The target was (S)-hydroxynitrile lyase from Pentapetalae.

Target sequence: MSTEKLIDRKHYVLVHGACHGAWCWYKVKPLLESSGHLVTVLDLAACGTNLKKIEDVNTISEYSEPLLQLMATIPPNEKVILVGHSLGGLNIALAMEQFPEKVAVGVFLTAFVPDTEHDTSYVMEKNLELAKTLLRPGSLFMEDLTQQKSLFSKQGYGSVPSAFIVCNDDLAIPLKFQHWMIQNAGINDVFEIKGADHMAMLCKPQELCDFLNQLAMKS

Starting nanobody, numbered sequentially along the chain: QVQLVESGGGLVQAGGSLRLSCAASGSSLSTYFVGWYRQAPGKQRDFLAVILTNGLTIYADSVKGRFTISRDNAKNTAYLQMNSLKVEDTAVYYCAAEDPYEIGDDYWGQGTQVTVSS

Here is the predicted structure of the unmutated complex.
């Protein structure tokens, strides 16, 4: 019996940013599947088809619950490639912290990238007005993040390989801020999509998938 | 408060090489990210490469493998080595000093013309 296809198959988990849902991956999912990969998309709490009420989501852990529940179901000898877009960078970082053994690489697609040296809110505070716009209105996320010690340890989140995909025309998370986050977090595995705006999964889906496939071959 | 002057542009045949320099005065480049950009007539300014303060380099896919960014902090100068030049590389090339601690306006040089003939 041949298992070559199963051995070469990767499992991508694609995590949307603020104000979006699993729907935003509709071009990327079939492209990755055509390469033989398993692709999971999901709606975070109170997003898309998720039935949680927005007023009941007060912490990053509560917001991330659909992702964390998914990660808990992954068998201990299996690894996934986590892809976080925009605010979804915080969600995948939390999953990397709680389940470092189940993550082959965390991929930050023009996304917020926490570090392991500062308080949890440090990166968000660097561009506070942008962070507030990307978080849901009326959320206590920012207050929760500022009151916590670092959620992201060297032994958890920091032990998982990271990559950053730069979107050079992103007006929501400007190129200069993307560069700053890359340096602040110490990410060395960096790719650039020329002409990509904030929604690279929509405007440059093939180029995005090409880089994701390159990362899969390394892991 | 930092002033940048690009040099090293000119006319070159396809397949050739040029080395651009970005000399800084007024402040040390060592505290800045240094980026190279280009703009062809009628086009938007394109990112090419950046060297971060920790030495990490990031390249646009279109120039990766052909261009190399570097800096010499002792000379307060950054460089862009351009090899295997193509006609499509014809543009005005700019360097920028980007403050990693302040997300705002960068400091830009005046530009240097690079023309690649077939």
């Amino acid at each position: 019996m041949s298992t070559e296809k199963l051995i070469d198959r990767k499992h991508y988990v694609l995590v949307h940013g603020a104000c979006h849902g699993a729907w935003c991956w509709y071009k990327v999912k079939p492209l990755l599947e055509s390469s033989g990969h398993l692709v999971t998309v999901l709606d975070l709490a109170a997003c898309g088809t998720n039935l949680k009420k927005i007023e009941d989501v007060n912490t990053i852990s509560e917001y991330s619950e659909p992702l964390l529940q998914l990660m808990a179901t992954i068998p201990p000898n299996e690894k996934v490639i986590l892809v976080g877009h925009s605010l979804g960078g915080l969600n995948i970082a939390l999953a990397m912290e709680q389940f470092p053994e189940k993550v082959a690489v965390g991929v930050f697609l023009t996304a917020f990238v926490p570090d392991t040296e500062h308080d949890t809110s440090y990166v968000m505070e660097k561009n506070l007005e942008l962070a507030k716009t990307l978080l849901r209105p009326g959320s206590l996320f920012m207050e929760d993040l500022t009151q916590q010690k670092s959620l992201f340890s060297k032994q958890g989140y920091g032990s998982v390989p990271s990559a950053f995909i730069v979107c050079n025309d992103d007006l929501a998370i400007p190129l200069k801020f993307q560069h700053w986050m890359i340096q602040n977090a110490g990410i060395n595995d960096v790719f650039e999509i020329k002409g990509a705006d904030h929604m690279a999964m929509l405007c440059k889906p093939q180029e995005l998938c090409d880089f994701l496939n390159q990362l899969a071959m390394k892991s | 408060q930092v002033q940048l002057v690009e040099s090293g542009g000119g006319l070159v045949q396809a397949g050739g090489s040029l080395r651009l320099s970005c000399a800084a005065s007024g402040s040390s480049l060592s505290t800045y990210f240094v980026g190279w950009y280009r703009q062809a007539p009628g086009k938007q300014r394109d990112f090419l490469a950046v060297i971060l303060t920790n030495g990490l380099t990031i390249y646009a896919d279109s120039v990766k493998g052909r261009f190399t960014i570097s800096r010499d902090n002792a000379k307060n100068t950054a460089y862009l080595q351009m090899n295997s030049l193509k006609v499509e590389d014809t543009a005005v090339y700019y360097c920028a000093a980007e403050d990693p601690y302040e997300i705002g306006d960068d400091y830009w040089g005046q530009g240097t013309q690079v023309t690649v003939s077939s």

All structures and effects on binding described here were computational predictions, not measurements.

According to the structural model, the first design, V34T/Y101D/I103L/D105L, increased binding to the target. In the binder's CDR3, I103 had rested against target N127 and F177, whereas L103 lay against K126 and F177. Both L103 and L105 also gained backbone hydrogen bonds to target K176, which D105 had only grazed. Binder position 101 still just brushed target K126, and position 34 in CDR1 made no lasting contact either way. A better-seated CDR3 was a plausible explanation, though no single mutation could be credited. This design became the parent sequence.

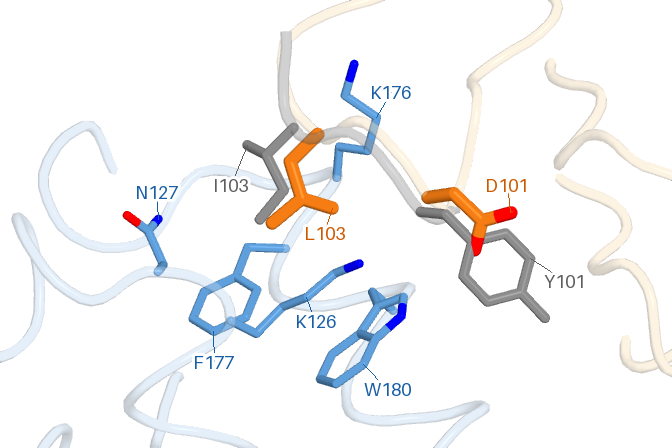
I103L and Y101D are shown with target K126, N127, K176, F177 and W180, with old side chains in gray, new ones in orange and target residues in blue. The close-ups each come from a single predicted structure, whose polar contacts are dashed; the discussion ignores those that don't recur across predictions.

L52G/D99N left the binder's predicted hold on the target far looser than that of the parent sequence. L52 in CDR2 had packed against target H179 and Q183, while D99 in CDR3 had lightly touched target K176. The variant could not be placed reliably, so I could only infer that stripping away the leucine side chain, removing a negative charge near the lysine, or both had been costly.

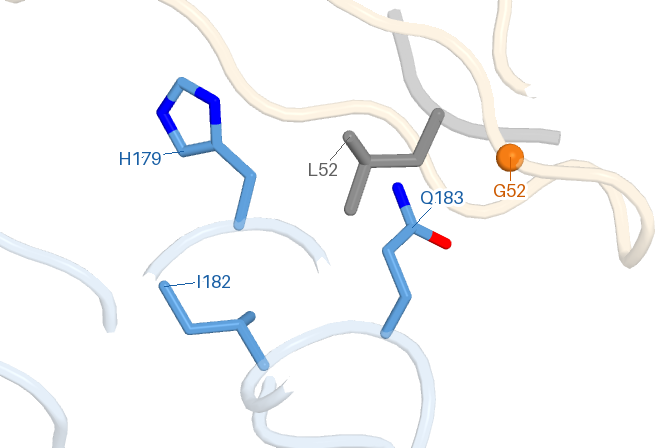
L52G is shown with target H179, I182 and Q183.

Next to the parent sequence, the F33Y variant was predicted to bind about equally well. This CDR1 ring stayed against target H179 and W180 and exchanged its contact with Q183 for one with K176. The site apparently accepted either aromatic ring without profiting from the hydroxyl, and F33 was kept.

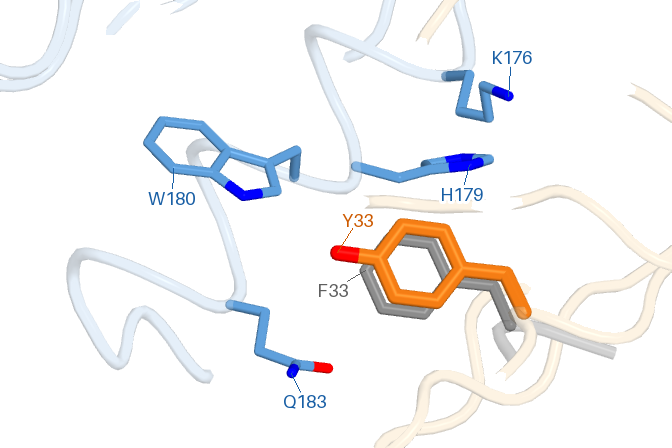
F33Y is shown with target K176, H179, W180 and Q183.

With T53N, modelled recognition of the target deteriorated. T53 in CDR2 had held target Q183 through both a backbone and a side-chain hydrogen bond, and asparagine retained only the backbone one. Its longer amide side chain probably could not reproduce the geometry of the threonine hydroxyl, so being polar was not enough.

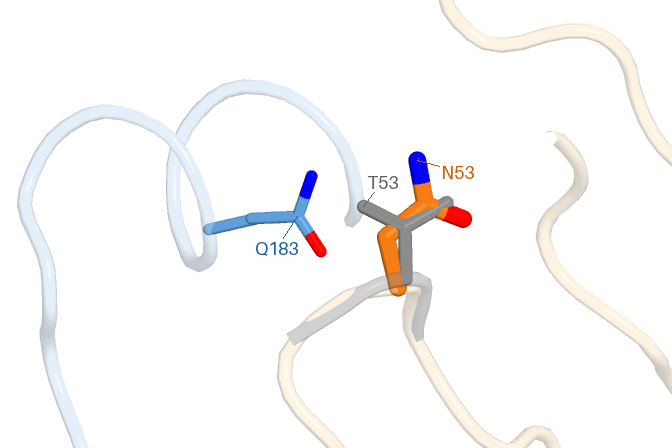
T53N is shown with target Q183.

Then came Y59R/L103R, which tended to leave predicted binding alone. Neither arginine settled on the target, so the binder lost the glancing contact of Y59 with target E192 and everything L103 had done at K126, F177 and K176. Binder D101, however, picked up a backbone hydrogen bond to target K176. That may have compensated, although the contacts did not fully explain why the losses cost so little. The parent sequence was retained.

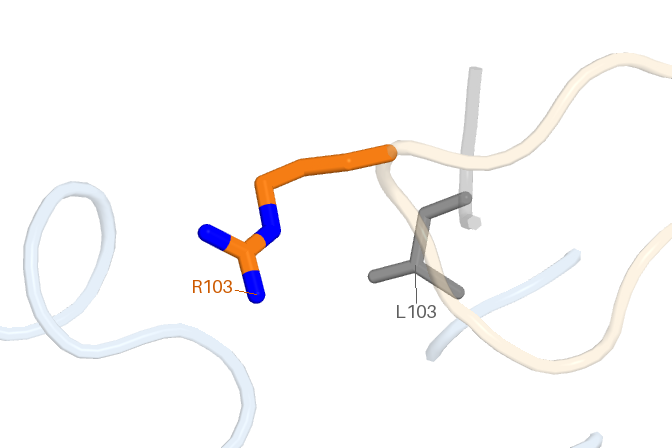
L103R is shown with the old binder laid onto the new pose and no target residue close enough to draw.

In the model, F33M/P100Y/L105I/D106N decreased binding. M33 kept the phenylalanine's partners, and Y100 spread across target K126, N127, K176, F177 and W180, replacing the proline's backbone hydrogen bond to K126 with a hydrogen bond to N127. At target K176, however, I105 lost the backbone bond, and N106 offered only a hydrogen bond where D106 had formed a salt bridge. Binder N54 also let go of target Q183, although T53 now packed against it. The tyrosine's broad contact seemingly did not make up for the polar interactions lost.

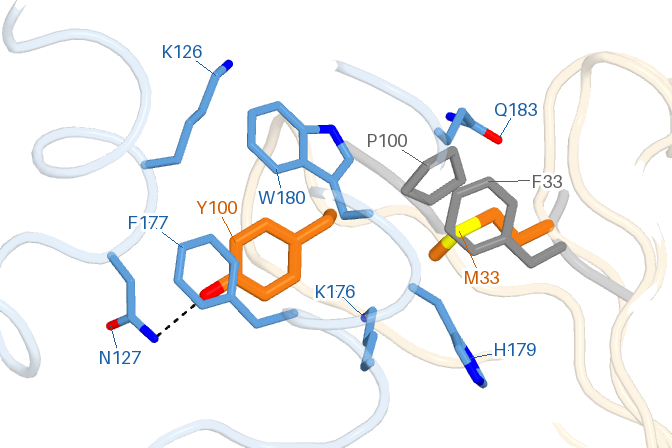
F33M and P100Y are shown with target K126, N127, K176, F177, H179, W180 and Q183.

V50T/L56F/I58V/L105N made the computed grip on the target much looser, with no dependable binding pose. In the parent's CDR2, V50 had leaned on target H179 and I58 on V190, while L56 skimmed I182, I187, N188 and V190. L105 had supplied a backbone bond to target K176. Adding polarity at two positions while resizing two hydrophobic side chains may have spoiled the fit, but the four effects could not be separated.

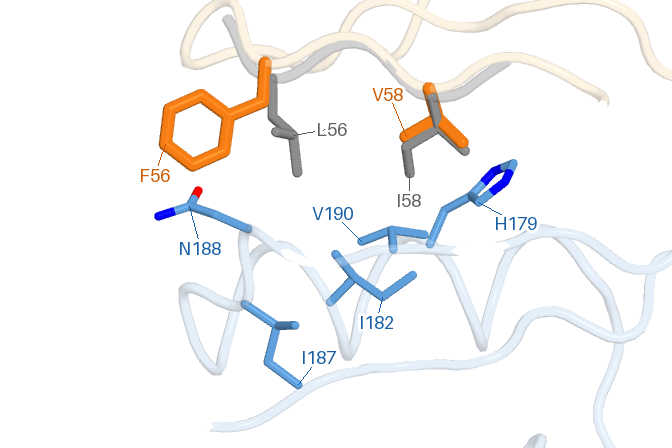
L56F and I58V are shown with target H179, I182, I187, N188 and V190, with the variant laid onto the earlier design's pose.

Compared with the parent sequence, the Y59H/E102D variant was expected to bind better. H59 in CDR2 remained, like the tyrosine, at the fringe of target E192. In CDR3, E102 had scarcely reached target K176, whereas D102 made a backbone hydrogen bond to it. The shorter acid may have favored a loop shape that brought the main chain to the lysine, though the histidine could also have contributed. Both mutations were carried forward into the new parent sequence.

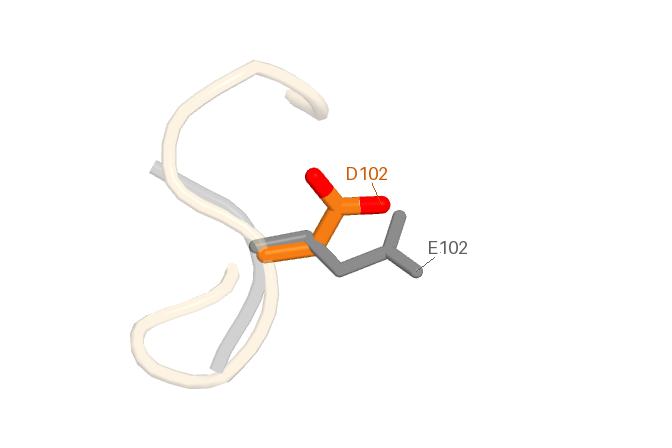
E102D is shown with no target residue near enough to draw.

When E98W/D106I was introduced, predicted recognition deteriorated sharply. Both CDR3 acids had engaged target K176, E98 by packing and D106 through its salt bridge. No trustworthy pose emerged for the variant, but replacing two carboxylates beside a lysine with bulky hydrophobic groups presumably removed charge complementarity and may also have crowded the loop.

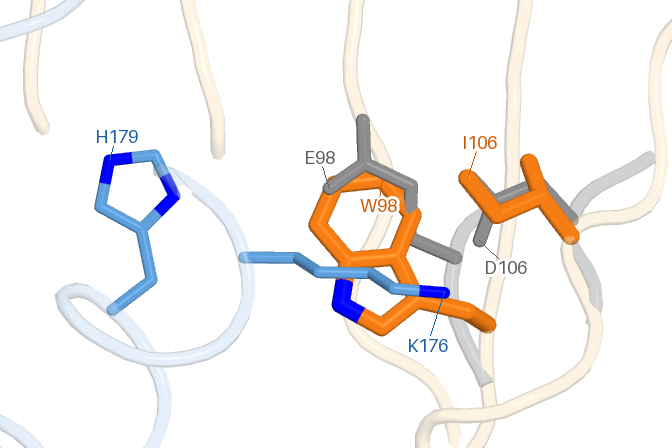
E98W and D106I are shown with target K176 and H179.

The next design, N54L/L56I/E98W/D99Q, greatly worsened computed binding and likewise could not be positioned with confidence. In the parent sequence, N54 had packed against target Q183 and shared a backbone hydrogen bond with it, and L56 had sat loosely by the patch around target I187. E98 and D99 had both met target K176, the latter through a backbone bond. E98W was common to this design and the previous one, which made it a suspect, but it had not been tested alone.

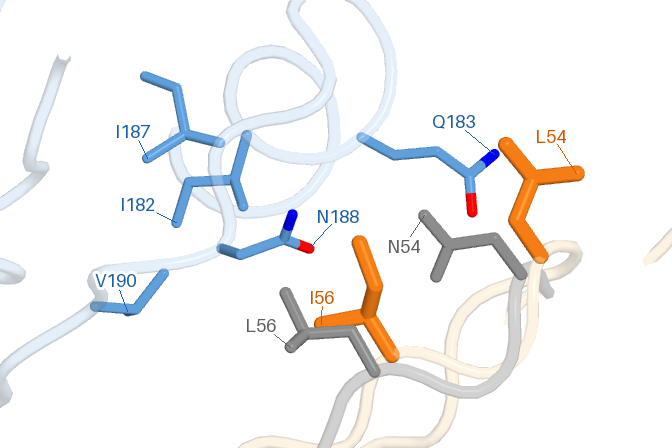
L56I and N54L are shown with target I182, Q183, I187, N188 and V190.

The structural model indicated that G104D increased binding. Glycine and aspartate at this CDR3 position both made only marginal contact with target K176, so the contacts did not account for the gain. An extra negative charge near the lysine might have helped at a distance, or replacing glycine might have restrained the loop. D104 joined the parent sequence.

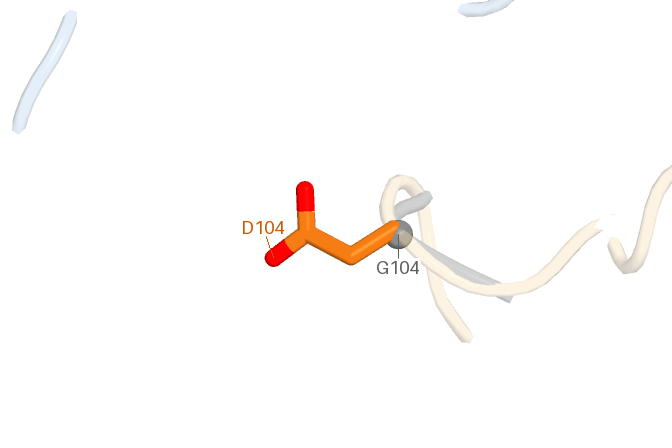
G104D is shown with no target residue within drawing distance.

T53Y/D104G left the predicted hold far looser, and the binder found no convincing pose. The design undid the aspartate near target K176 that had just helped, and it put a large ring where the small T53 had made two hydrogen bonds to target Q183. Taken with T53N, this suggested a preference for threonine at 53, although the reversion probably shared the blame.

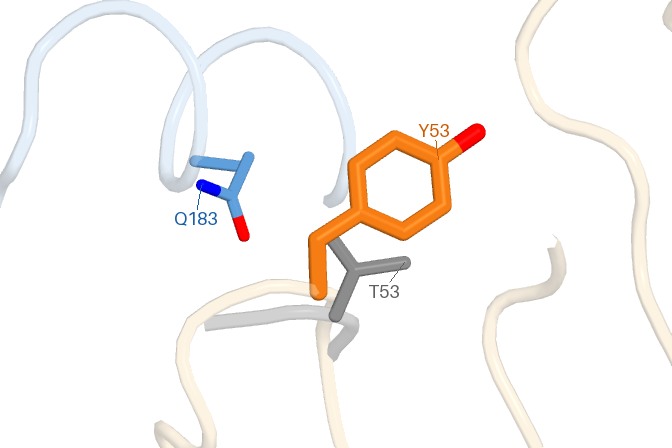
T53Y is shown with target Q183.

Set beside the parent sequence, the L52V/D102S variant bound far worse in the prediction. V52 still touched target Q183 but no longer reached H179, and S102 kept the backbone bond to target K176 without the negative charge. Binder L103 also lost its packing against target K126 and K176. A new contact from binder I58 to target H179 and a salt bridge from binder D101 to target K126 did not rescue the design. The shorter branched residue at 52, the missing acid at 102, or both could have been responsible.

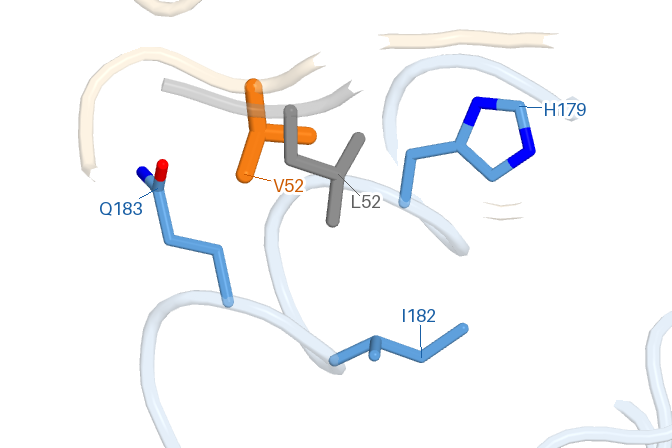
L52V is shown with target H179, I182 and Q183.

Once V50L/D99H was made, modelled recognition fell off steeply, leaving no reliable complex to inspect. Binder V50 had sat against target H179, and D99 had made a backbone bond to target K176. Leucine may have been too large for the first site, while histidine removed an acid near the lysine. Every design that altered D99 fared very poorly, but each also carried other mutations.

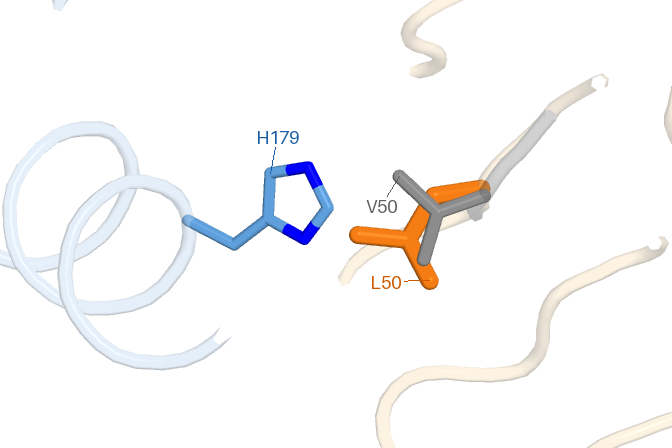
V50L is shown with target H179.

P100L, in CDR3, tended to leave computed binding as it was. The backbone hydrogen bond to target K126 survived, as suited an interaction that did not need the proline ring. Elsewhere, binder I58 gained contact with target H179 and L103 a backbone bond to K176, while binder L52 came away from target H179 and D61 from F211. Binder R38 also no longer sat near the like charge of target K194. These shifts apparently balanced out, and P100 stayed.

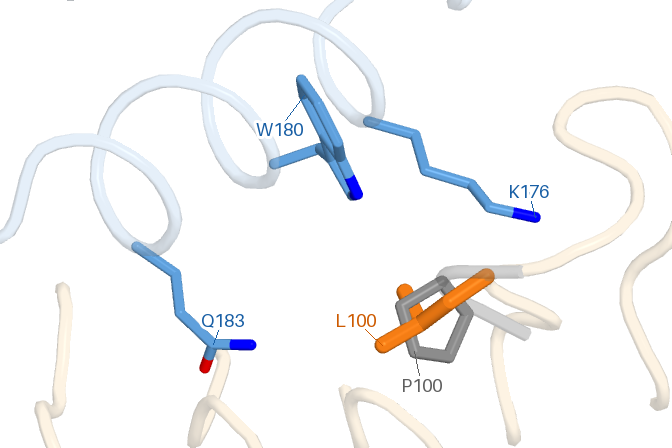
P100L is shown with target K176, W180 and Q183.

According to the model, D102E/L103I, which restored two starting residues, decreased binding. Both made backbone bonds to target K176, but I103 lost the packing that L103 had spread over target K126, N127, K176 and F177. Binder P100 also lost its backbone bond to target K126, although D101 gained a salt bridge there. Isoleucine branches closer to the main chain and may have fitted this surface less well, but its effect could not be separated from that of the longer acid.

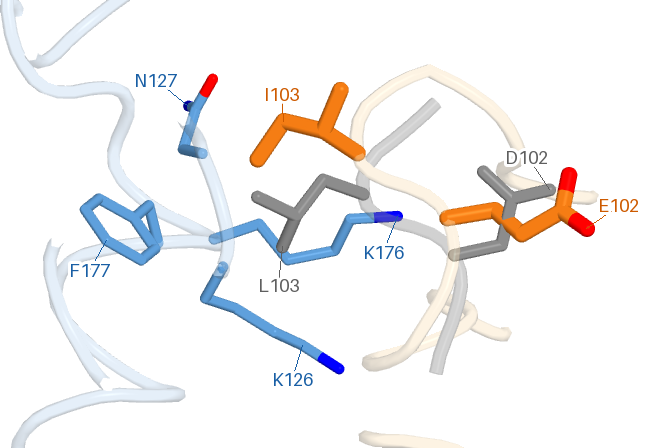
L103I and D102E are shown with target K126, N127, K176 and F177.

The best design overall was the one that introduced G104D. It carried V34T/Y59H/Y101D/E102D/I103L/G104D/D105L, had a confidently modelled interface, and was predicted to bind far better than the starting nanobody.

Final sequence: QVQLVESGGGLVQAGGSLRLSCAASGSSLSTYFTGWYRQAPGKQRDFLAVILTNGLTIHADSVKGRFTISRDNAKNTAYLQMNSLKVEDTAVYYCAAEDPDDLDLDYWGQGTQVTVSS

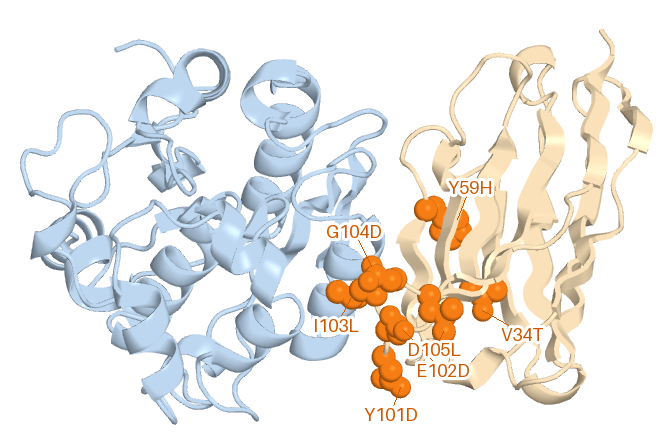
The whole final complex is shown with the target in pale blue, the binder in pale orange and the side chains that differ from the start as orange spheres.

Taken together, the predictions favored an acidic CDR3 wrapped around target K176. Binder D106 supplied the salt bridge, E98 packed alongside, and positions 99, 102 and 105 made backbone hydrogen bonds. Aspartate at 104 was the only gain traced to a single mutation. Leucine suited binder position 103, where it covered target K126, N127 and F177, although one design tolerated arginine there, and position 100 accepted proline or leucine.

On the target helix bearing H179, W180 and Q183, the predictions favored keeping what the nanobody began with: phenylalanine or tyrosine at 33, hydrophobic V50 and L52, and the small hydrogen-bonding residues T53 and N54. Binder I58 and framework F47 and D61 extended the interface toward target V190 and E192, though none was probed alone. The clearest thing to avoid was replacing T53. Shrinking L52, remodelling the other hydrophobic residues of CDR2 and removing acids around target K176 also accompanied large predicted losses, though always in designs with several mutations.